Minibinder variants against a Phytophthora Crinkler effector protein

The target is a Crinkler effector protein N-terminal domain-containing protein from Phytophthora.

Target sequence: MVKLFCAVVGAGSVFPVDIDLSKTVGDLKKKIKEKKPNYIYFDADLLKLYLARDDGTWLNSQDKDIKALKAKRFPDRIKNLMQEHLLLEETFYLNYDGCFDDDDFAYFDADFTPKGGDIHVLVECPDEPDQFFKHKRKSISSGKL

Starting binder sequence: NSKAEEREADRLMAEIDTLIKAGELSKASLDRIQTLIKQAKKVANKKQKTDLFVLMNAHYRLQKKYDALNQ

The predicted pose of the binder on its target:
Amino acid sequence: MVKLFCAVVGAGSVFPVDIDLSKTVGDLKKKIKEKKPNYIYFDADLLKLYLARDDGTWLNSQDKDIKALKAKRFPDRIKNLMQEHLLLEETFYLNYDGCFDDDDFAYFDADFTPKGGDIHVLVECPDEPDQFFKHKRKSISSGKL
Amino acid sequence: NSKAEEREADRLMAEIDTLIKAGELSKASLDRIQTLIKQAKKVANKKQKTDLFVLMNAHYRLQKKYDALNQ
């Protein structure tokens, strides 16, 4: 059981998620939704996850770009870490993948220990989650005018 | 030299990233990426292995797309 610090782009928040690294990326999406159920009101499978790593090191809460995320900005450096080819594969385990027959390679190695202030996961929500909320609420509450 | 190996792994991973982002669905491009991955595995340090793993996944997905188009 480890703490993974997650930053949801657009939410202005960074928060810890407790998870066993023997779980999958898909399981991590569910844990993230459990921590932010009002913001992530949609299916957790629609989340896109990326490692908060640049040049071999985890981003940190004191980093200007992480501070920018907390202020609901989206700096270019963070955008570059969240490109489609860098997407975490939903069915892969956090500490292992059997696809390559190479146990030395994983998203998180077996001796991974979170350090204070480090950010581990960047979270992208689907386009226009507020649009779904707005449409749903309008539909329900209209009682038709 | 551990520092020299780190720089070489960084160089190799940057080239892999560029080729994957180009997205060329050719045997030559995919084989080139595979060769670069094999080279990077030999010199990557512990911190770099995670980033290389993400690129290996991207290559695998690109290879599967190529295979599907050439069935």

All structures and binding outcomes here are computational predictions, and none has been measured.

Trial 1 makes I20A in the binder's first helix, and the predicted verdict on binding is a large improvement over the starting design. Isoleucine rests against target H85, and the much smaller alanine keeps that contact. New packing appears along the binder's third helix, where V54 reaches target L51 and Y60 reaches target F92. One reading is that removing bulk beside the histidine lets the binder settle more closely across the site. The I20A variant becomes the working design.

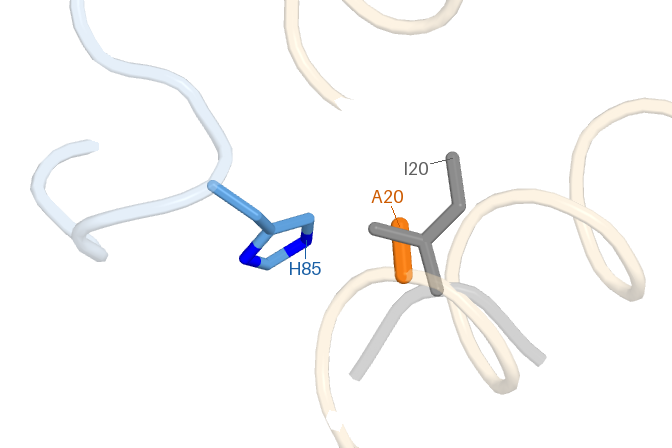
Binder mutation I20A beside target H85, with the old side chain in gray, the new one in orange and the target in blue. Throughout, dashed lines are the polar contacts of just the one model drawn; the text follows the consensus of the predictions, so the two can differ.

In trial 2, R61S in the third helix is predicted to reduce affinity sharply compared with the working design. Arginine hydrogen-bonds to the backbone of target E84, H85 and L87, lies against L87 and forms a salt bridge with target E89. Serine only grazes target E89 and F92. The loss probably reflects how well arginine suits this spot: its long side chain carries both a positive charge and several hydrogen-bond donors to the end of a target helix, and a short hydroxyl side chain cannot replace them. The binder keeps R61.

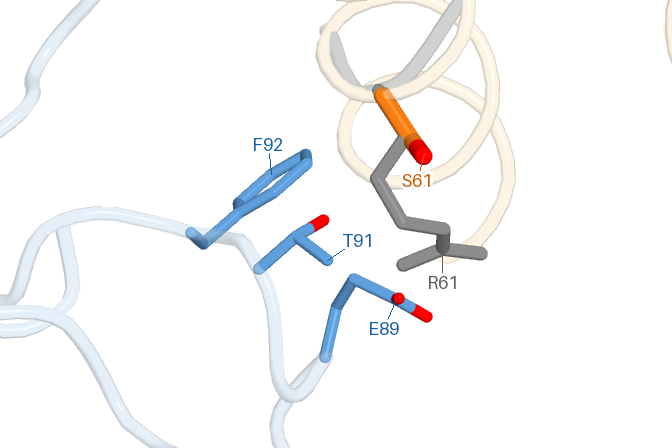
R61S with target E89, T91 and F92, the old binder superimposed on the new pose.

The T50P variant of trial 3 is predicted to be a stronger binder than the working design. Threonine, early in the third helix, touches target R53 and Y107 and hydrogen-bonds to the backbone of target A106 and Y107. Proline retains only the R53 contact. Binder K49 also loses a salt bridge to target D104, and binder D51 trades a hydrogen bond to the backbone of target G56 for packing against target R53. These changes are mostly losses and do not explain the gain, although proline's rigid ring is often well accommodated in the first turn of a helix. T50P is carried forward.

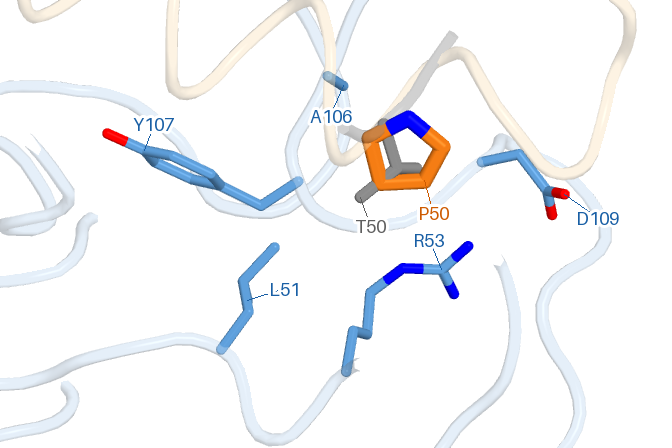
T50P among target L51, R53, A106, Y107 and D109.

For trial 4, the model says N57S strengthens the interface with the target. Asparagine, midway along the third helix, sits against target F92 and Y107 and hydrogen-bonds to Y107. Serine gives up the packing with Y107 but keeps the hydrogen bond and the F92 contact, while binder R61, one turn away, gains packing against target E89. The shorter side chain may supply the same polar interaction with less crowding between the aromatic rings. N57S joins I20A and T50P in the working design.

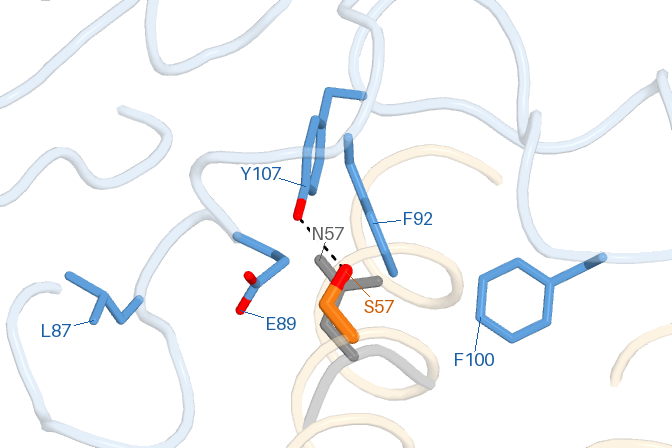
N57S with target L87, E89, F92, F100 and Y107.

Trial 5 looks at Y60W, further along the third helix, and the predicted call is little change in binding. Tyrosine lies against target E89 and F92, and the larger tryptophan extends that coverage to target C99 and F100. Next door, binder R61 loses its packing with target L87 and E89. The extra aromatic contact may be offset by a poorer fit of the arginine. Y60 stays in the working design.

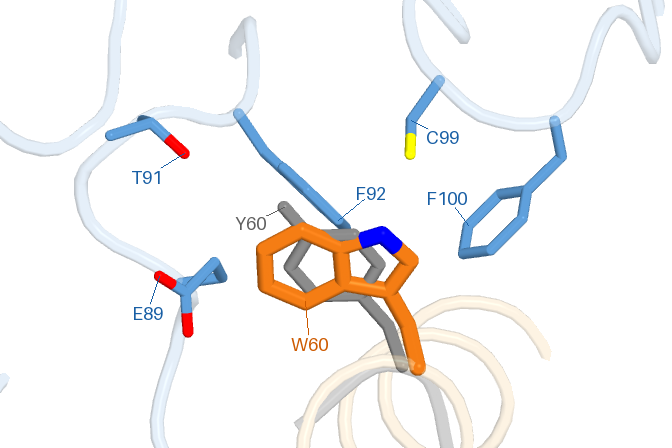
Y60W facing target E89, T91, F92, C99 and F100.

With K41R included in trial 6, the binder is expected to track the working design closely. Lysine reaches from the second helix to target F105. Arginine keeps that contact and adds a salt bridge to target D102. Charged pairs at the edge of an interface compete with water, which may be why the added bridge brings no clear benefit. The mutation is not kept.

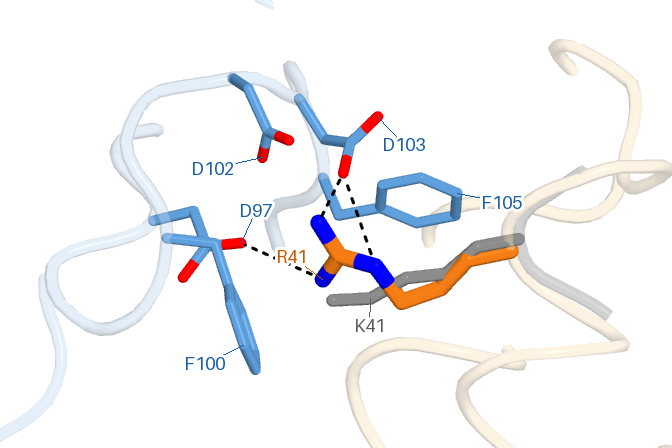
K41R near target D97, F100, D102, D103 and F105.

Trial 7 makes K65T, late in the third helix, and predicted binding holds steady. Lysine only brushes target E84, and threonine has no consistent contact with the target. Binder D51 loses its packing against target R53, with no evident cost. Position 65 seems to lie at the margin of the site, and the working design retains lysine.

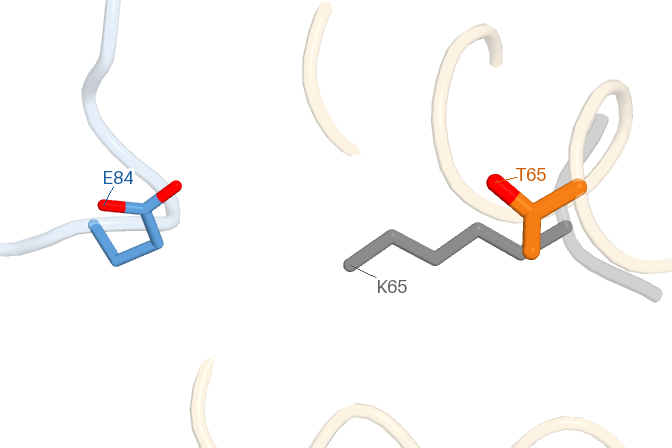
K65T shown with target E84.

In trial 8, D31E in the second helix is predicted to leave affinity about where the working design has it. Neither aspartate nor glutamate makes a lasting contact with the target. The mutation keeps the negative charge and adds one methylene group away from the interface, so a neutral result is unsurprising. The binder keeps D31.

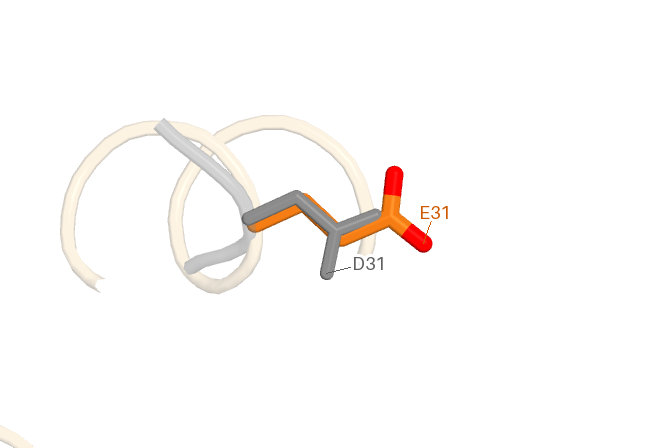
D31E, with no target residue near enough to be drawn.

The F53L variant of trial 9 is computed to bind much like the working design. Phenylalanine projects from the third helix into a largely aromatic patch made of target F92, D97, F100, F105, A106 and Y107. Leucine loses F92 but holds the rest, and new packing forms between binder P50 and target Y107 and between binder Y60 and target C99. Despite its aromatic surroundings, this position does not appear to require a ring. F53 remains in the working design.

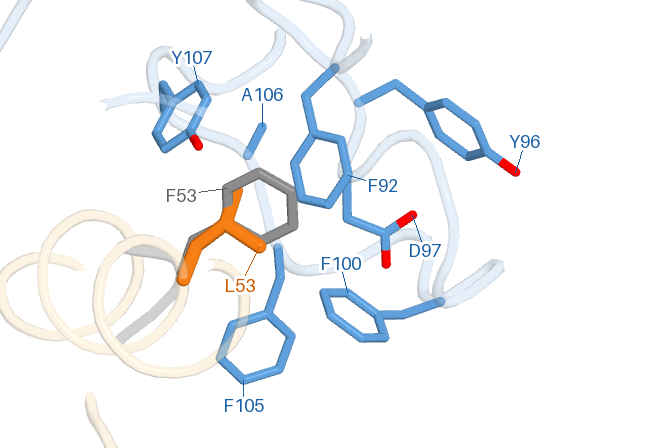
F53L among target F92, Y96, D97, F100, F105, A106 and Y107.

For trial 10, the model says K41M leaves the strength of the interface about the same. Methionine leans on target F105 from the second helix, as lysine does, but carries no charge. Lysine, arginine and methionine all fare alike here, which suggests that charge matters little and that any of these long side chains can cover the ring. Lysine stays.

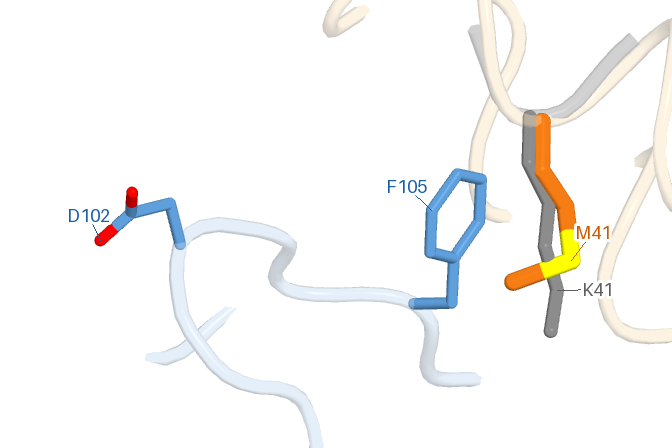
K41M beside target D102 and F105.

Trial 11 looks at D51K, a charge reversal in the third helix, and the prediction is essentially no effect on binding. Aspartate lies against target R53 and forms a salt bridge with it, whereas lysine finds no stable partner on the target. The bridge apparently contributes little, and a flexible lysine may avoid the like charge by turning toward solvent. The working design is unchanged.

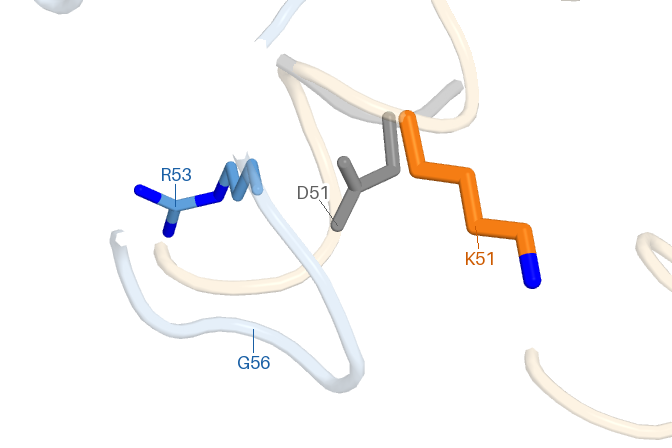
D51K with target R53 and G56.

With A20T in trial 12, the binder is predicted to stay level with the working design. Both alanine and threonine contact target H85 from the first helix. Threonine branches at the beta carbon like the original isoleucine, but is smaller and more polar. Its tolerance suggests that isoleucine's disadvantage comes more from overall bulk than from branching. A20 is retained.

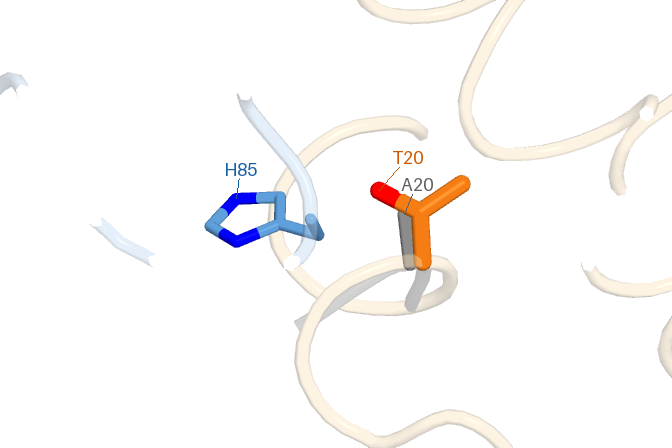
A20T next to target H85.

Trial 13 makes K49M near the start of the third helix, and the computed verdict on binding is steady. In the working design, lysine lies along target D104 and F105 and forms a salt bridge with D104. Methionine keeps only the F105 contact. As at binder position 41, the charged pair seems optional for a side chain that borders this phenylalanine. The mutation is not carried forward.

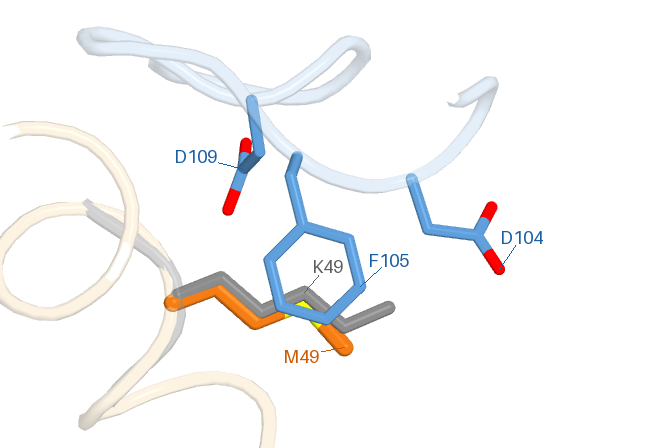
K49M near target D104, F105 and D109.

In trial 14, F53A is predicted to roughly preserve the affinity of the working design. Cutting this third-helix side chain back to a methyl group removes its contacts with target F92, D97, F100 and F105, leaving A106 and Y107. The contacts do not explain why so much packing can go at so little cost. Together with F53L, the result cautions against judging a residue's importance by how much of the target it touches. The binder keeps F53.

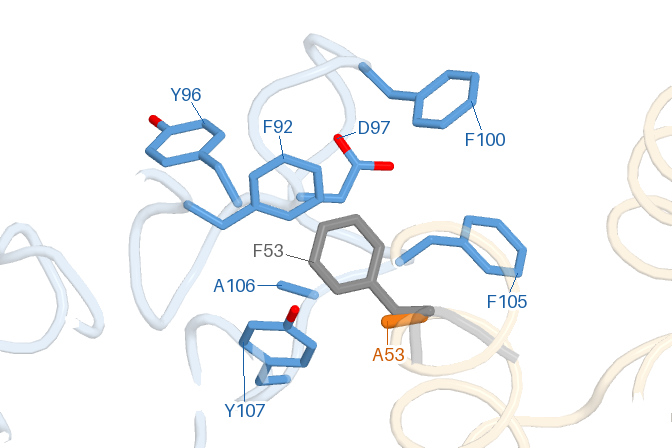
F53A among target F92, Y96, D97, F100, F105, A106 and Y107.

The D51Q variant of trial 15 is hardly different from the working design in predicted binding. The neutral glutamine gives up aspartate's salt bridge and packing with target R53 and makes only glancing contact with target L86. This agrees with D51K in suggesting that the binder needs no negative charge here. Aspartate stays in place.

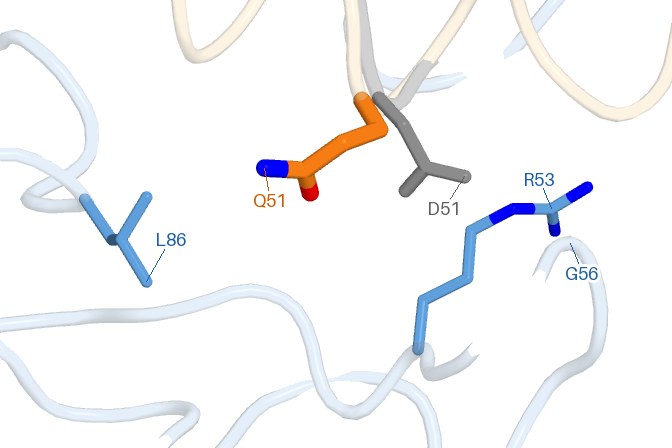
D51Q with target R53, G56 and L86.

For trial 16, the model says D51E leaves the interface about as strong as before. Glutamate still rests against target R53, but the longer side chain exchanges the salt bridge for hydrogen bonds to the backbone of target D55 and G56. Acidic, neutral and basic residues thus give similar results at binder position 51, so its polar contacts with this target loop appear to carry little weight. D51E is not adopted.

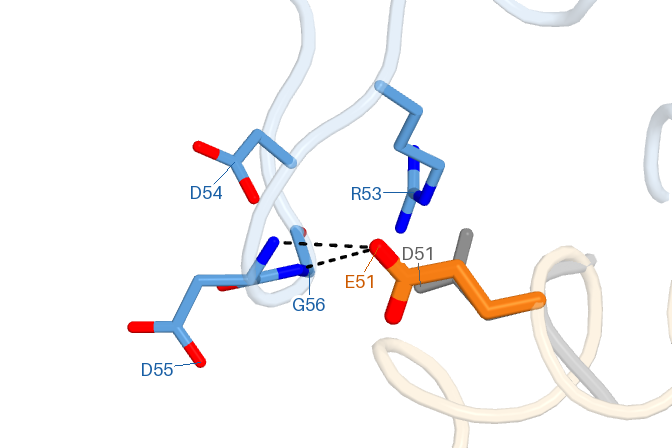
D51E beside target R53, D54, D55 and G56.

Trial 17 looks at P50Y, and the predicted call is reduced binding relative to the working design. Proline sits against target R53. Tyrosine instead lies against target F108 and D109 and hydrogen-bonds to D109, while the neighboring binder D51 also loses its packing with R53. A bulky ring may shift the start of the third helix away from its preferred seat, at a cost that the new contacts do not repay. The working design keeps P50.

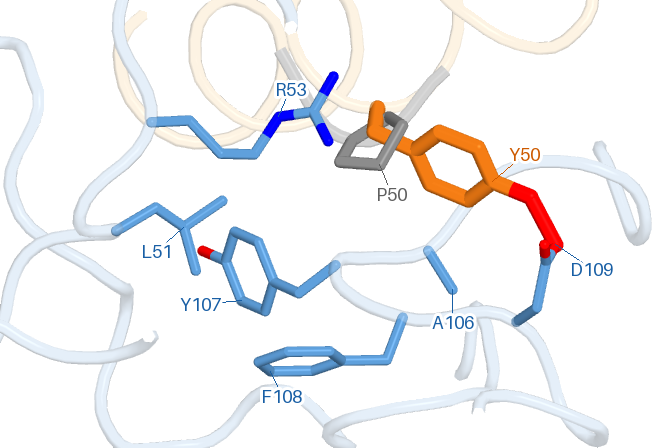
P50Y among target L51, R53, A106, Y107, F108 and D109.

With E24D included in trial 18, the binder is expected to perform about as well as the working design. The residue lies in the loop between the binder's first and second helices, and neither glutamate nor aspartate holds a contact with the target. Shortening it keeps the charge and seems to leave the interface alone. E24 is retained.

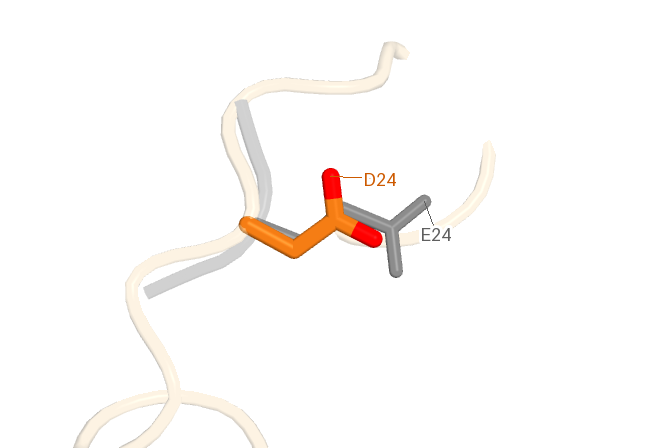
E24D, with no target residue close enough to show.

Trial 19 makes P50A, and predicted binding is steady against the working design. Alanine keeps proline's contact with target R53 and adds one with target Y107. Binder D51 swaps its packing against R53 for a hydrogen bond to the backbone of target G56, and binder D10 comes near the like-charged target D55. Since alanine matches proline while threonine and tyrosine rank below proline, the preference is probably for a compact nonpolar side chain, with no special need for the proline ring. P50 stays.

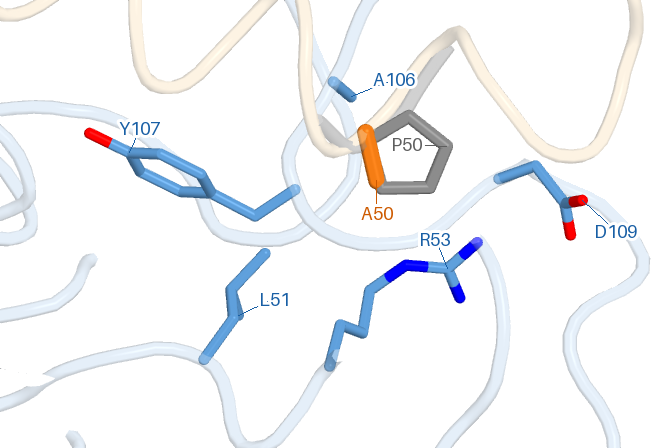
P50A with target L51, R53, A106, Y107 and D109.

The best design overall is the one from trial 4, which carries I20A, T50P and N57S. It is predicted to bind far better than the starting design, and its interface is modelled with confidence.

Final binder sequence: NSKAEEREADRLMAEIDTLAKAGELSKASLDRIQTLIKQAKKVANKKQKPDLFVLMSAHYRLQKKYDALNQ

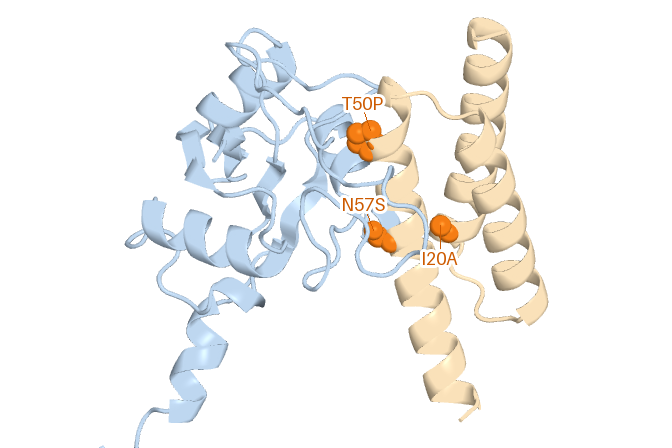
The whole final complex, with the target in pale blue, the binder in pale orange and the side chains that differ from the start as orange spheres.

Against this target, the predictions favor a binder that lays its third helix across target L86, F92, F100, F105 and Y107, with its first helix beside target H85. The clearest anchor is binder R61, which hydrogen-bonds to the backbone of target H85 and L87 and pairs with target E89. Elsewhere the preference is for small side chains on the binder: alanine or threonine at position 20 against target H85, proline or alanine at 50 against target R53, and serine at 57 to hydrogen-bond with target Y107. Binder L52, V54, M56 and A58 supply nonpolar packing in the model, and D17, K21 and K46 add polar contacts, but no trial tests what those positions need.

The predictions leave more freedom at binder positions 41, 49 and 51, where adding or removing a salt bridge makes little difference, and at 24, 31 and 65, which have little or no contact with the target. Binder position 60 accepts tyrosine or tryptophan, and even the well-surrounded position 53 accepts leucine or alanine, though these tolerances are seen singly and may not combine. What the predictions disfavor is shortening R61 to serine or placing larger side chains where the binder appears to fit closely: isoleucine at 20, tyrosine or the polar threonine at 50, and asparagine at 57.